The target was lipoprotein LpqH from Mycobacteriaceae.

Target sequence: MRFRPSALAVAAAAVVSGCGLTGSTPTEPSAQSGEVTVDGTTVETQSVECTRQEWTLLIDASAKPGRAEVFLELGGAQPIVRTVNIQNINDLNGVAGGDNGKAEATNDGSIYTISGTVVGSDPGNPGQSRTMPFEIKAPC

Starting minibinder: SKLEKIVSKRKFSEDIKEIIRRSVKKYFGDFQDPQFGALLNLFLDFYKERGIKSGRLFKRHLEKFLIILKRNSSFKDIIKQFLKLRKEIEAQ

Here is the predicted structure of the unmutated complex.
């Protein structure tokens, strides 16, 4: 078995039976749910975990399937996006960080909005990069 | 290579760049994973802001970070260990 990094993929079967409300005016997002948009397609995230340590913030937004992960630094006037990792959202993967993609973050007091571009592999041509617009809305 | 794209843009000395090339090749060979590239850039950006006082210490810390990447499968665990390593570096 060969992995990057070396780990067994253990599917922790945390079955979350959530009841969605239908047929009414959308309410404001809860503190536990968010959205991820990649290449124009939006997916609701079932849970958002925010871990703050001093002036850093780690956001882990889980969809079913896939996830979006963001590492922010908060010590300045605006949040600084250090890295974005989008995994298996609408069958798409992408990263932002360093010279890959661009990302910026804003906070309206309750929701972090991280947006810009991510770079992933082109599924039809694995040797080529594909740059995609993205947006993550994460209640923290 | 993807590694050279990351390294050639940095304003490190050639000695430091060679440490990065050799250490990354030792632990990961010729990587293709964009996630690895982003995480390597996360580490290198910390040193851009801090500066490098000793090539020997830099190599030691870089290899600790590469071991963190190799031993951890989740982004959360990698970032947690990176922050711990960053505090260790700052204490020196």
């Amino acid at each position: 078995m060969r992995f990057r990094p070396s780990a067994l993929a253990v599917a922790a079967a945390a079955v979350v039976s959530g009841c969605g409300l239908t047929g009414s005016t959308p309410t404001e997002p809860s503190a536990q749910s968010g959205e991820v948009t990649v290449d124009g397609t939006t997916v609701e995230t079932q849970s958002v975990e925010c871990t703050r340590q001093e002036w850093t913030l780690l956001i882990d937004a889980s969809a079913k399937p896939g996830r979006a992960e963001v590492f922010l630094e908060l010590g300045g006037a605006q949040p600084i996006v250090r890295t974005v990792n989008i995994q298996n959202i609408n069958d798409l993967n992408g990263v932002a960080g360093g010279d890959n993609g661009k990302a910026e973050a804003t906070n309206d007091g309750s929701i972090y909005t991280i947006s810009g571009t991510v770079v992933g592999s082109d599924p039809g041509n694995p040797g080529q990069s594909r740059t995609m617009p993205f947006e993550i809305k994460a209640p923290c | 290579s993807k590694l050279e794209k990351i390294v050639s843009k940095r304003k490190f000395s050639e000695d430091i760049k060679e440490i990065i090339r050799r250490s990354v090749k030792k632990y990961f060979g010729d990587f293709q994973d964009p996630q690895f590239g982003a995480l390597l850039n996360l580490f290198l950006d910390f040193y851009k802001e801090r500066g490098i006082k000793s090539g020997r210490l830099f190599k030691r810390h870089l290899e600790k970070f590469l071991i963190i990447l190799k031993r951890n499968s989740s982004f959360k665990d990698i970032i947690k260990q990176f922050l711990k390593l960053r505090k260790e570096i700052e204490a020196q």

All structures and changes in binding described here were predicted by computation, and none was measured.

## Design 1: E49R

With E49R, the binder came out level with the starting design in the prediction, and the mutation was not kept. Binder E49, on helix 3, had formed a salt bridge with target R82, whereas arginine placed a positive charge beside that same residue. Trading attraction for likely repulsion had no evident cost, which suggested that the bridge contributed little.

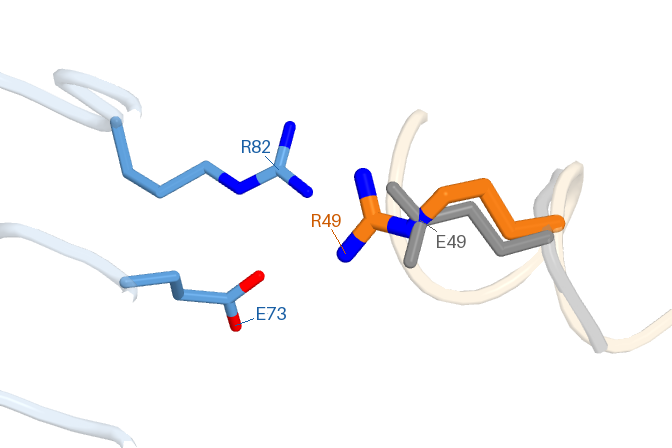
Binder mutation E49R, with the old side chain in gray, the new one in orange, and target E73 and R82 in blue. Each close-up shows one of several predicted models, with close polar atoms joined by dashes; the description keeps to bonds found in a majority of the models.

## Design 2: A38V

A38V came out ahead in the prediction and became the running best. Alanine at this helix 3 position had rested against target V95, and valine extended the contact to T83, A96, G97 and N100. Its compact, branched side chain probably filled space that alanine left empty. Elsewhere, binder K76 gained a salt bridge with target D60 but also approached the like-charged R67, while binder Q35 lost contact with target N85.

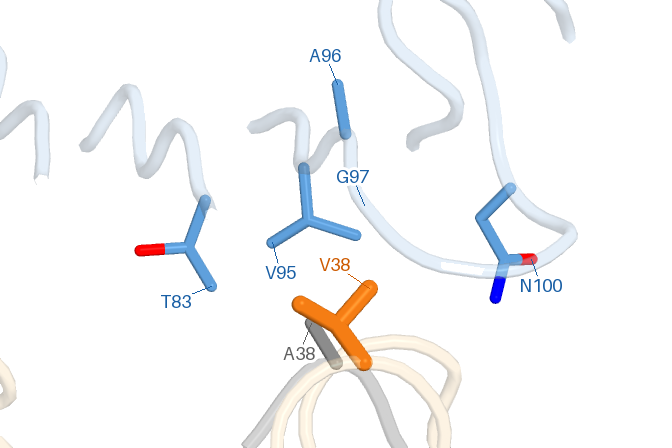
A38V with target T83, V95, A96, G97 and N100.

## Design 3: Q35S

Adding Q35S put the design ahead in the prediction, and it was carried forward. Glutamine on helix 3 had lain against target V95, which the shorter serine only grazed, and binder F75 now made contact with that valine. The smaller side chain may have made room for a better hydrophobic partner.

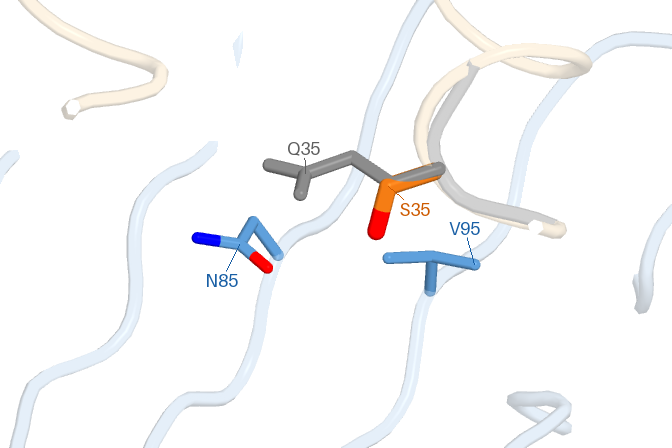
Q35S beside target N85 and V95.

## Design 4: I6L, S74D and K80P

Together, I6L, S74D and K80P fell far behind in the prediction and were dropped. The binder could no longer be placed reliably on the target. Previously, its I6 had skimmed target D99, its loop residue S74 had skimmed target E69, and its K80 had leaned on target L58. Proline could have disrupted helix 5, and aspartate could have been repelled by E69, but no mutation was tested separately.

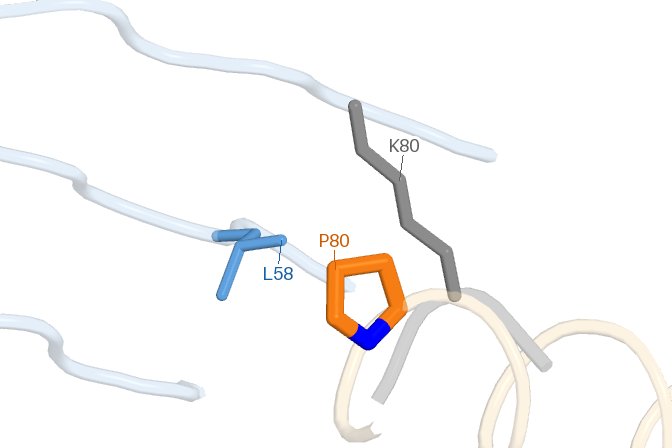
K80P near target L58, with the variant overlaid on the earlier design's pose.

## Design 5: S8K, N41S and K87R

The combination of S8K, N41S and K87R came out ahead in the prediction, and all three entered the running best. Binder position 8 had no consistent target contact before or after. N41S loosened the contact with target G98, and K87R exchanged a salt bridge to target E54 for a glancing contact with Q53. These sparser contacts did not explain the gain, and no single mutation could be credited.

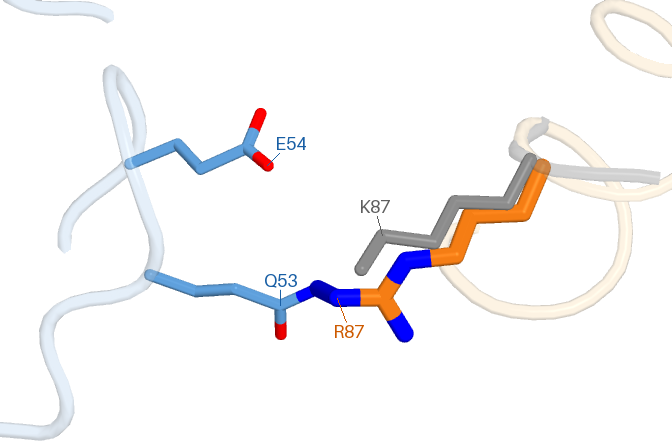
K87R with target Q53 and E54.

## Design 6: P34L

P34L left the prediction about where it was and was not retained. Proline on helix 3 had contacted target V119, and leucine reached G120 as well. Binder K76 picked up target L58, while binder V38 lost target N100. The changes may have offset one another, or simply mattered little.

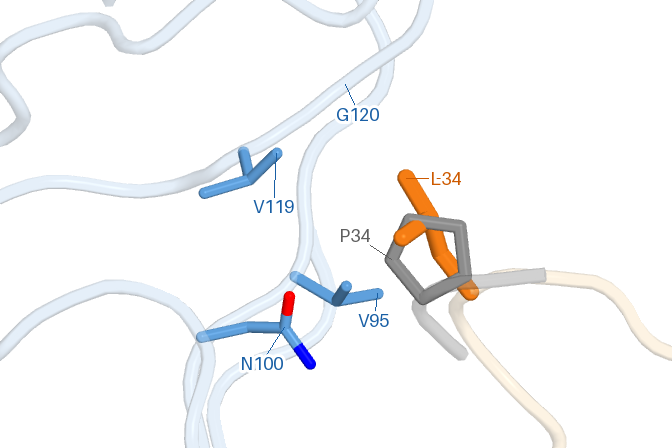
P34L with target V95, N100, V119 and G120.

## Design 7: V38L

V38L came out behind the running best in the prediction, so valine stayed. Leucine kept target T83, V95 and G97 and added N85, but lost A96 and N100. Binder P34 also left target V119, and binder F75 moved from target N85 and V95 toward L58, E69 and V70. The longer side chain apparently fitted only by disturbing the surrounding interface.

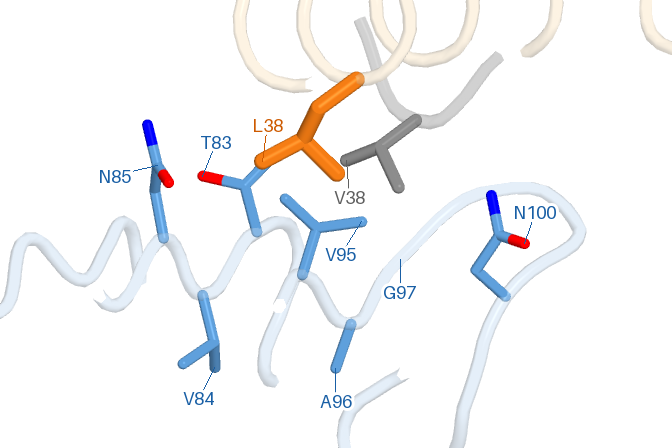
V38L among target T83, N85, V95, A96, G97 and N100.

## Design 8: V38A, S41D and K76Y

The design carrying V38A, S41D and K76Y finished behind in the prediction and was set aside. Alanine at binder position 38 retained only target G97. Binder D41 met target G98 but brought its negative charge close to D99. Binder Y76 gave up lysine's salt bridges to target E49 and D60, instead hydrogen bonding to T51 and lying against L58, I59, D60 and E69. Undoing the favorable A38V was a plausible cause, though either change in charge could also have contributed.

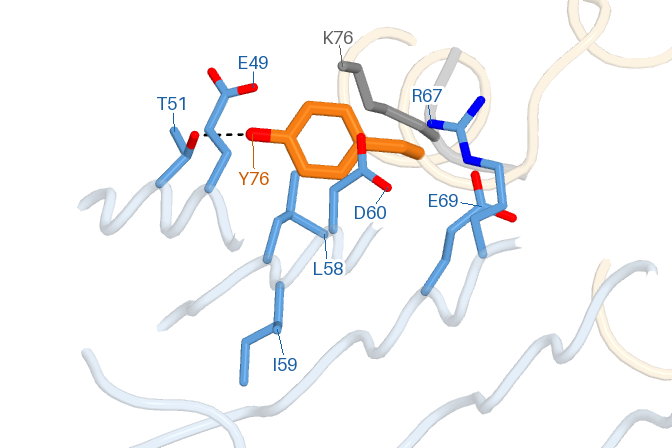
K76Y with target E49, T51, L58, I59, D60 and E69.

## Design 9: L39K and G55P

L39K with G55P landed far behind in the prediction, and neither was kept. Neither position had consistent target contact before or after, yet the interface rearranged: binder P34 lost target V119, binder V38 lost target N100, and binder F75 moved from target N85 toward E69, V70 and F71. The damage was probably indirect, with lysine disturbing the binder's own packing or proline distorting helix 4.

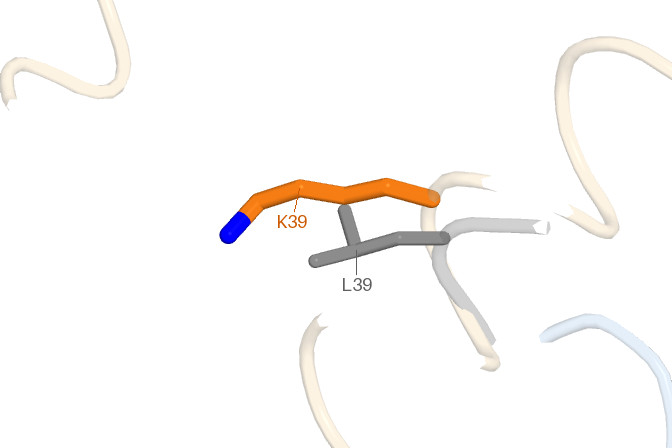
L39K, with no target residue near enough to be drawn.

## Design 10: I79K

I79K alone put the design far behind in the prediction and was rejected. Isoleucine on helix 5 had nestled against target L58 and F71, whereas the lysine variant had no dependable bound arrangement. Placing a charge against those hydrophobic side chains was probably costly, pointing to binder I79 as an anchor of the interface.

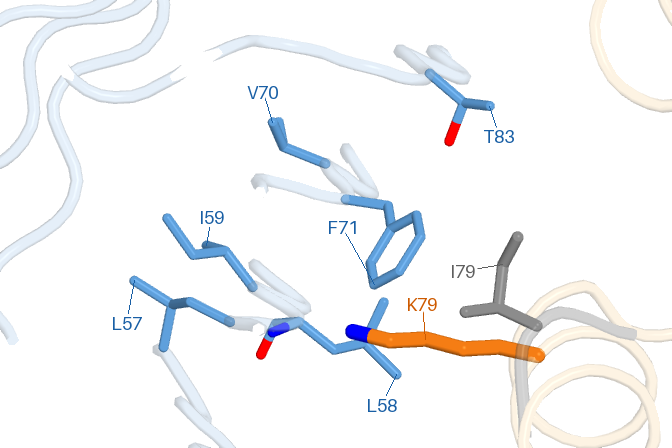
I79K overlaid on the earlier design's pose, with target residues including L58, V70, F71 and T83.

## Design 11: K5P

The prediction had K5P roughly even with the running best, which stayed unchanged. Lysine and proline both made only marginal contact with target D99. Proline may have been tolerated because it sat early in helix 1, at the fringe of the interface.

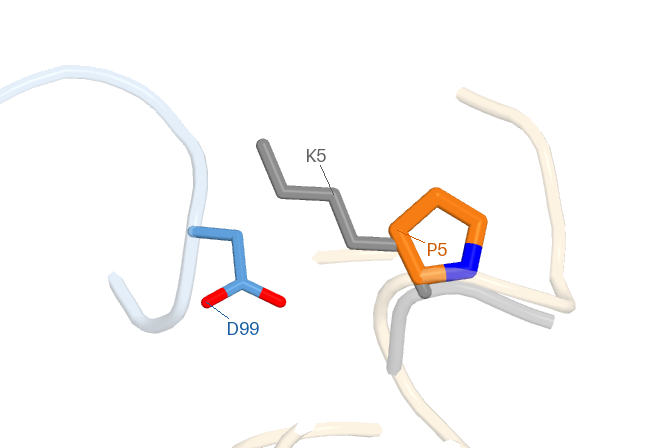
K5P near target D99.

## Design 12: R10K

R10K came out level in the prediction and was not adopted. Arginine on helix 1 had brushed target G98 and D99, while lysine made no lasting contact. The mutation preserved the positive charge, and those faint contacts seemed dispensable.

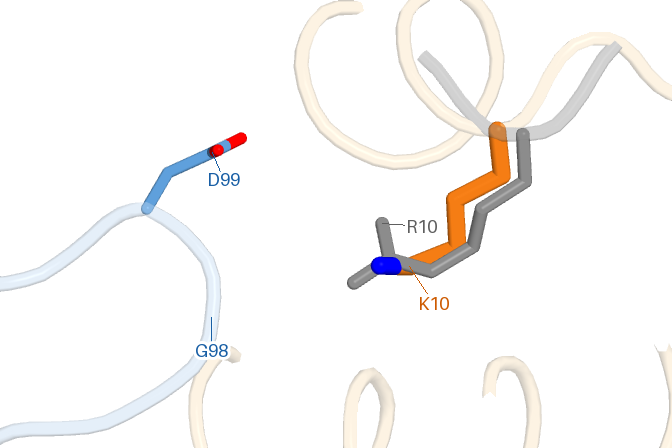
R10K with target G98 and D99.

## Design 13: L83F

With L83F, the design dropped behind in the prediction, and leucine was retained. Leucine on helix 5 had contacted target F71, and phenylalanine reached T56 and L58 too. The broader contact did not account for the loss, although a rigid ring may have fitted this strand surface less comfortably.

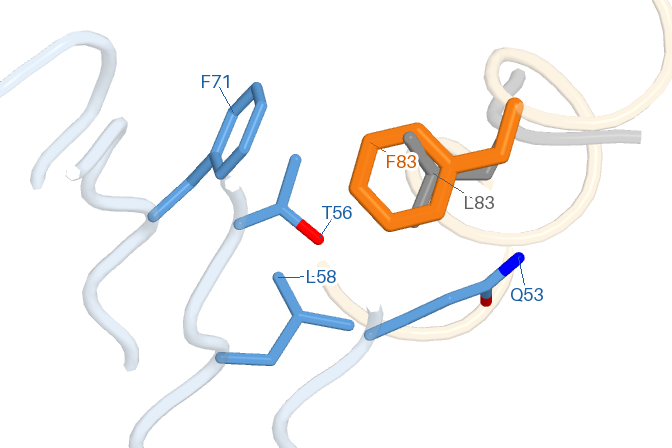
L83F with target Q53, T56, L58 and F71.

## Design 14: V38H

V38H came out far behind in the prediction and was discarded. Histidine touched target T83, N85 and V95 but lost A96, G97 and N100. As with leucine here, binder P34 left target V119, and binder F75 left target N85 and V95. The site appeared to select for size: alanine seemed too small, leucine too large, and histidine both too large and too polar.

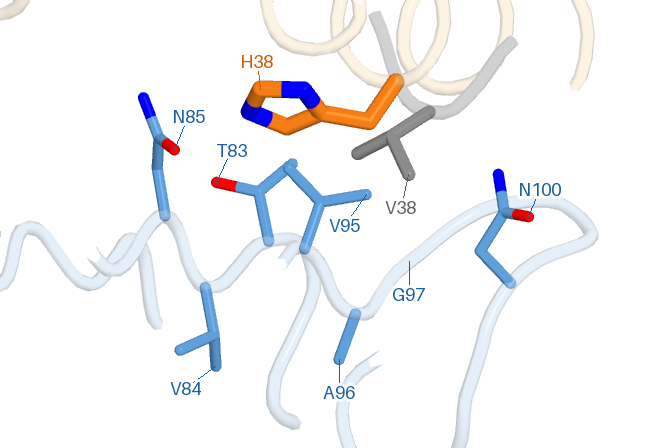
V38H among target T83, N85, V95, A96, G97 and N100.

## Design 15: P34Y, S35W and F75A

P34Y, S35W and F75A together roughly tied with the running best in the prediction and were not carried forward. The binder shifted on the target. Its Y34 reached target V119, G120 and S129, while its W35 covered target T83, N85 and V95, the patch that binder F75 had occupied. Binder A75 contacted target E69, and binder K76 lost its salt bridge to target D60 and its backbone hydrogen bond to E69. Tryptophan may have compensated for the missing phenylalanine by supplying a ring from another helix.

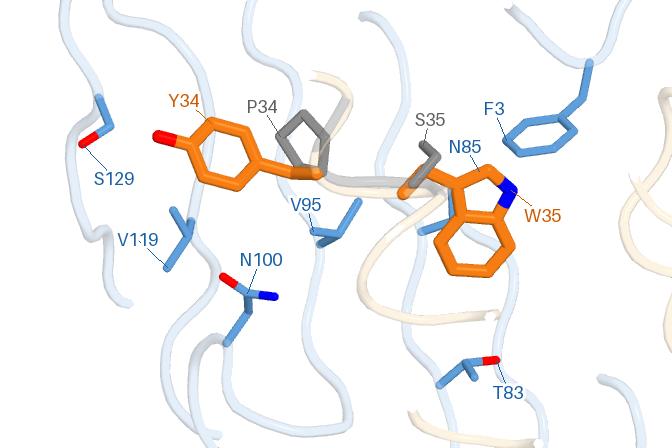
P34Y and S35W with target residues including T83, N85, V95, V119 and S129, the old binder overlaid on the new pose.

## Design 16: G37A and E49R

Pairing G37A with E49R brought the design out ahead in the prediction, making it the running best. Binder A37, like the glycine before it, only grazed target N100. Binder E49 by now had no stable target contact, and arginine again sat near the like-charged target R82, so the contacts offered no explanation. Alanine might have stabilized helix 3, but G37A was never tested alone, and E49R had been neutral only in a different background.

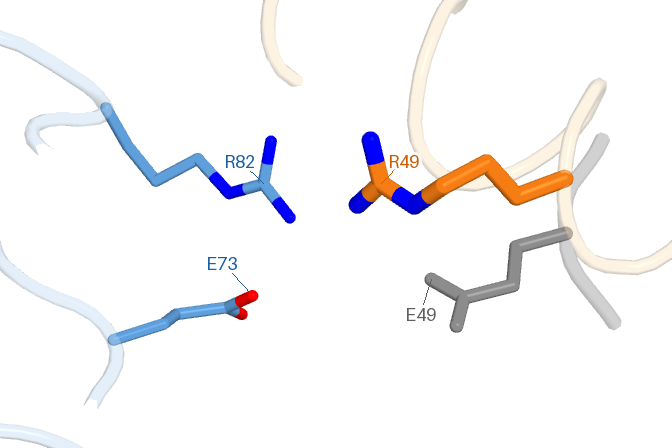
E49R beside target E73 and R82.

## Design 17: S41Q

S41Q made no appreciable difference in the prediction, so serine stayed. Where serine had scarcely reached target G98, glutamine lay against G98 and D99 and formed hydrogen bonds to the D99 backbone and to N100. Binder F82 also settled against target F71. The new bonds to this loop may only have repaid the cost of displacing water and ordering a longer side chain.

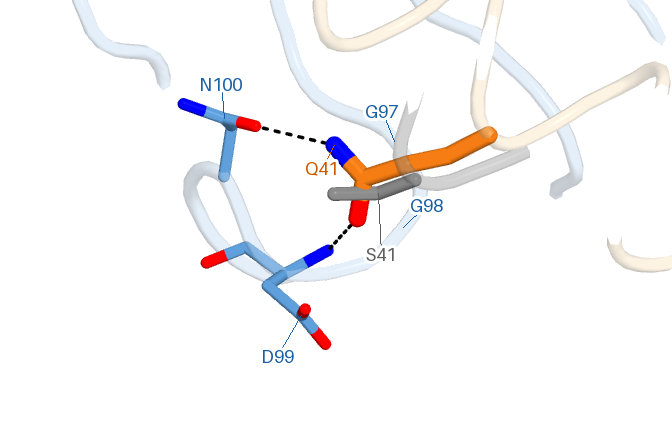
S41Q with target G97, G98, D99 and N100.

## Design 18: F82P

F82P fell far behind in the prediction and was not kept. Phenylalanine had made only light contact with target F71, yet the proline variant could not be positioned with any certainty. Proline probably distorted helix 5, which presented binder K76, I79 and L83 to the target, and losing the ring may also have weakened the binder's own packing.

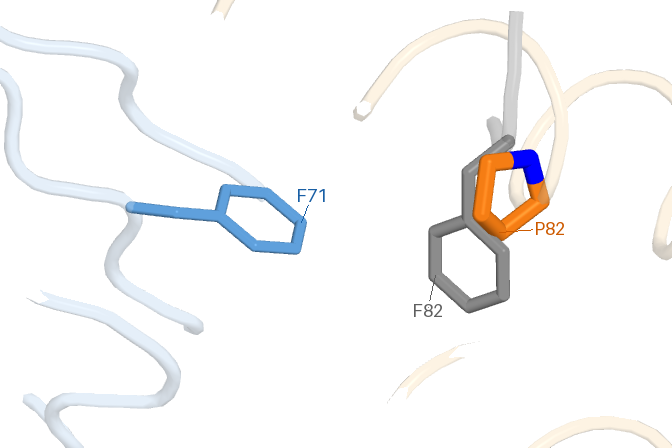
F82P near target F71, with the variant overlaid on the earlier design's pose.

## The overall best and what the predictions favored

Design 16 was the overall best, far ahead of the start in predicted binding and with a confidently modelled interface. It carried S8K, Q35S, G37A, A38V, N41S, E49R and K87R.

Final sequence: SKLEKIVKKRKFSEDIKEIIRRSVKKYFGDFQDPSFAVLLSLFLDFYKRRGIKSGRLFKRHLEKFLIILKRNSSFKDIIKQFLKLRREIEAQ

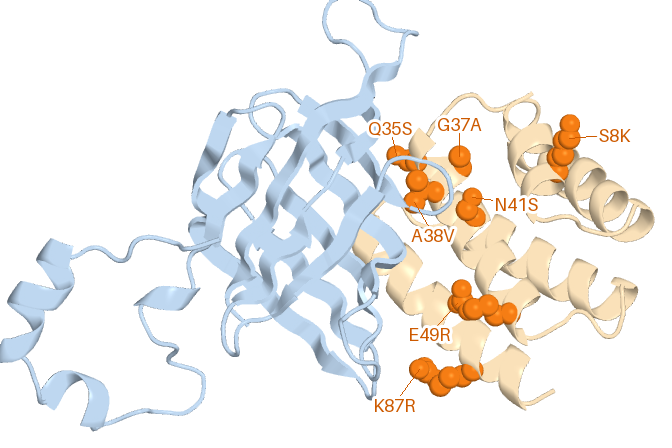
The final complex, with the target in pale blue, the binder in pale orange and side chains that differ from the start as orange spheres.

The predictions favored closely fitted hydrophobic side chains on binder helices 3 and 5. On helix 3, valine was the best residue tried at position 38, against target T83, V95, A96, G97 and N100. Binder L42 contacted target F71, R82 and T83, and serine was preferred to glutamine at binder position 35. On helix 5, aliphatic I79 met target L58 and F71, and binder L83 met target T56 and F71. An aromatic ring near target N85 could apparently come from binder position 75 or, with accompanying mutations, 35.

Positive side chains bordered this core in the final model: binder K76 paired with target E49 and D60, binder R86 with target E73, and binder K9 and R10 with target D99. Their individual value was not established, and extra polar contacts from binder position 41 brought no predicted gain.

The predictions argued against larger residues at binder positions 38 and 83, a charge at 79, and proline within helix 5. They also disfavored L39K and G55P together, suggesting that residues supporting the binder's helices needed as much care as those touching LpqH.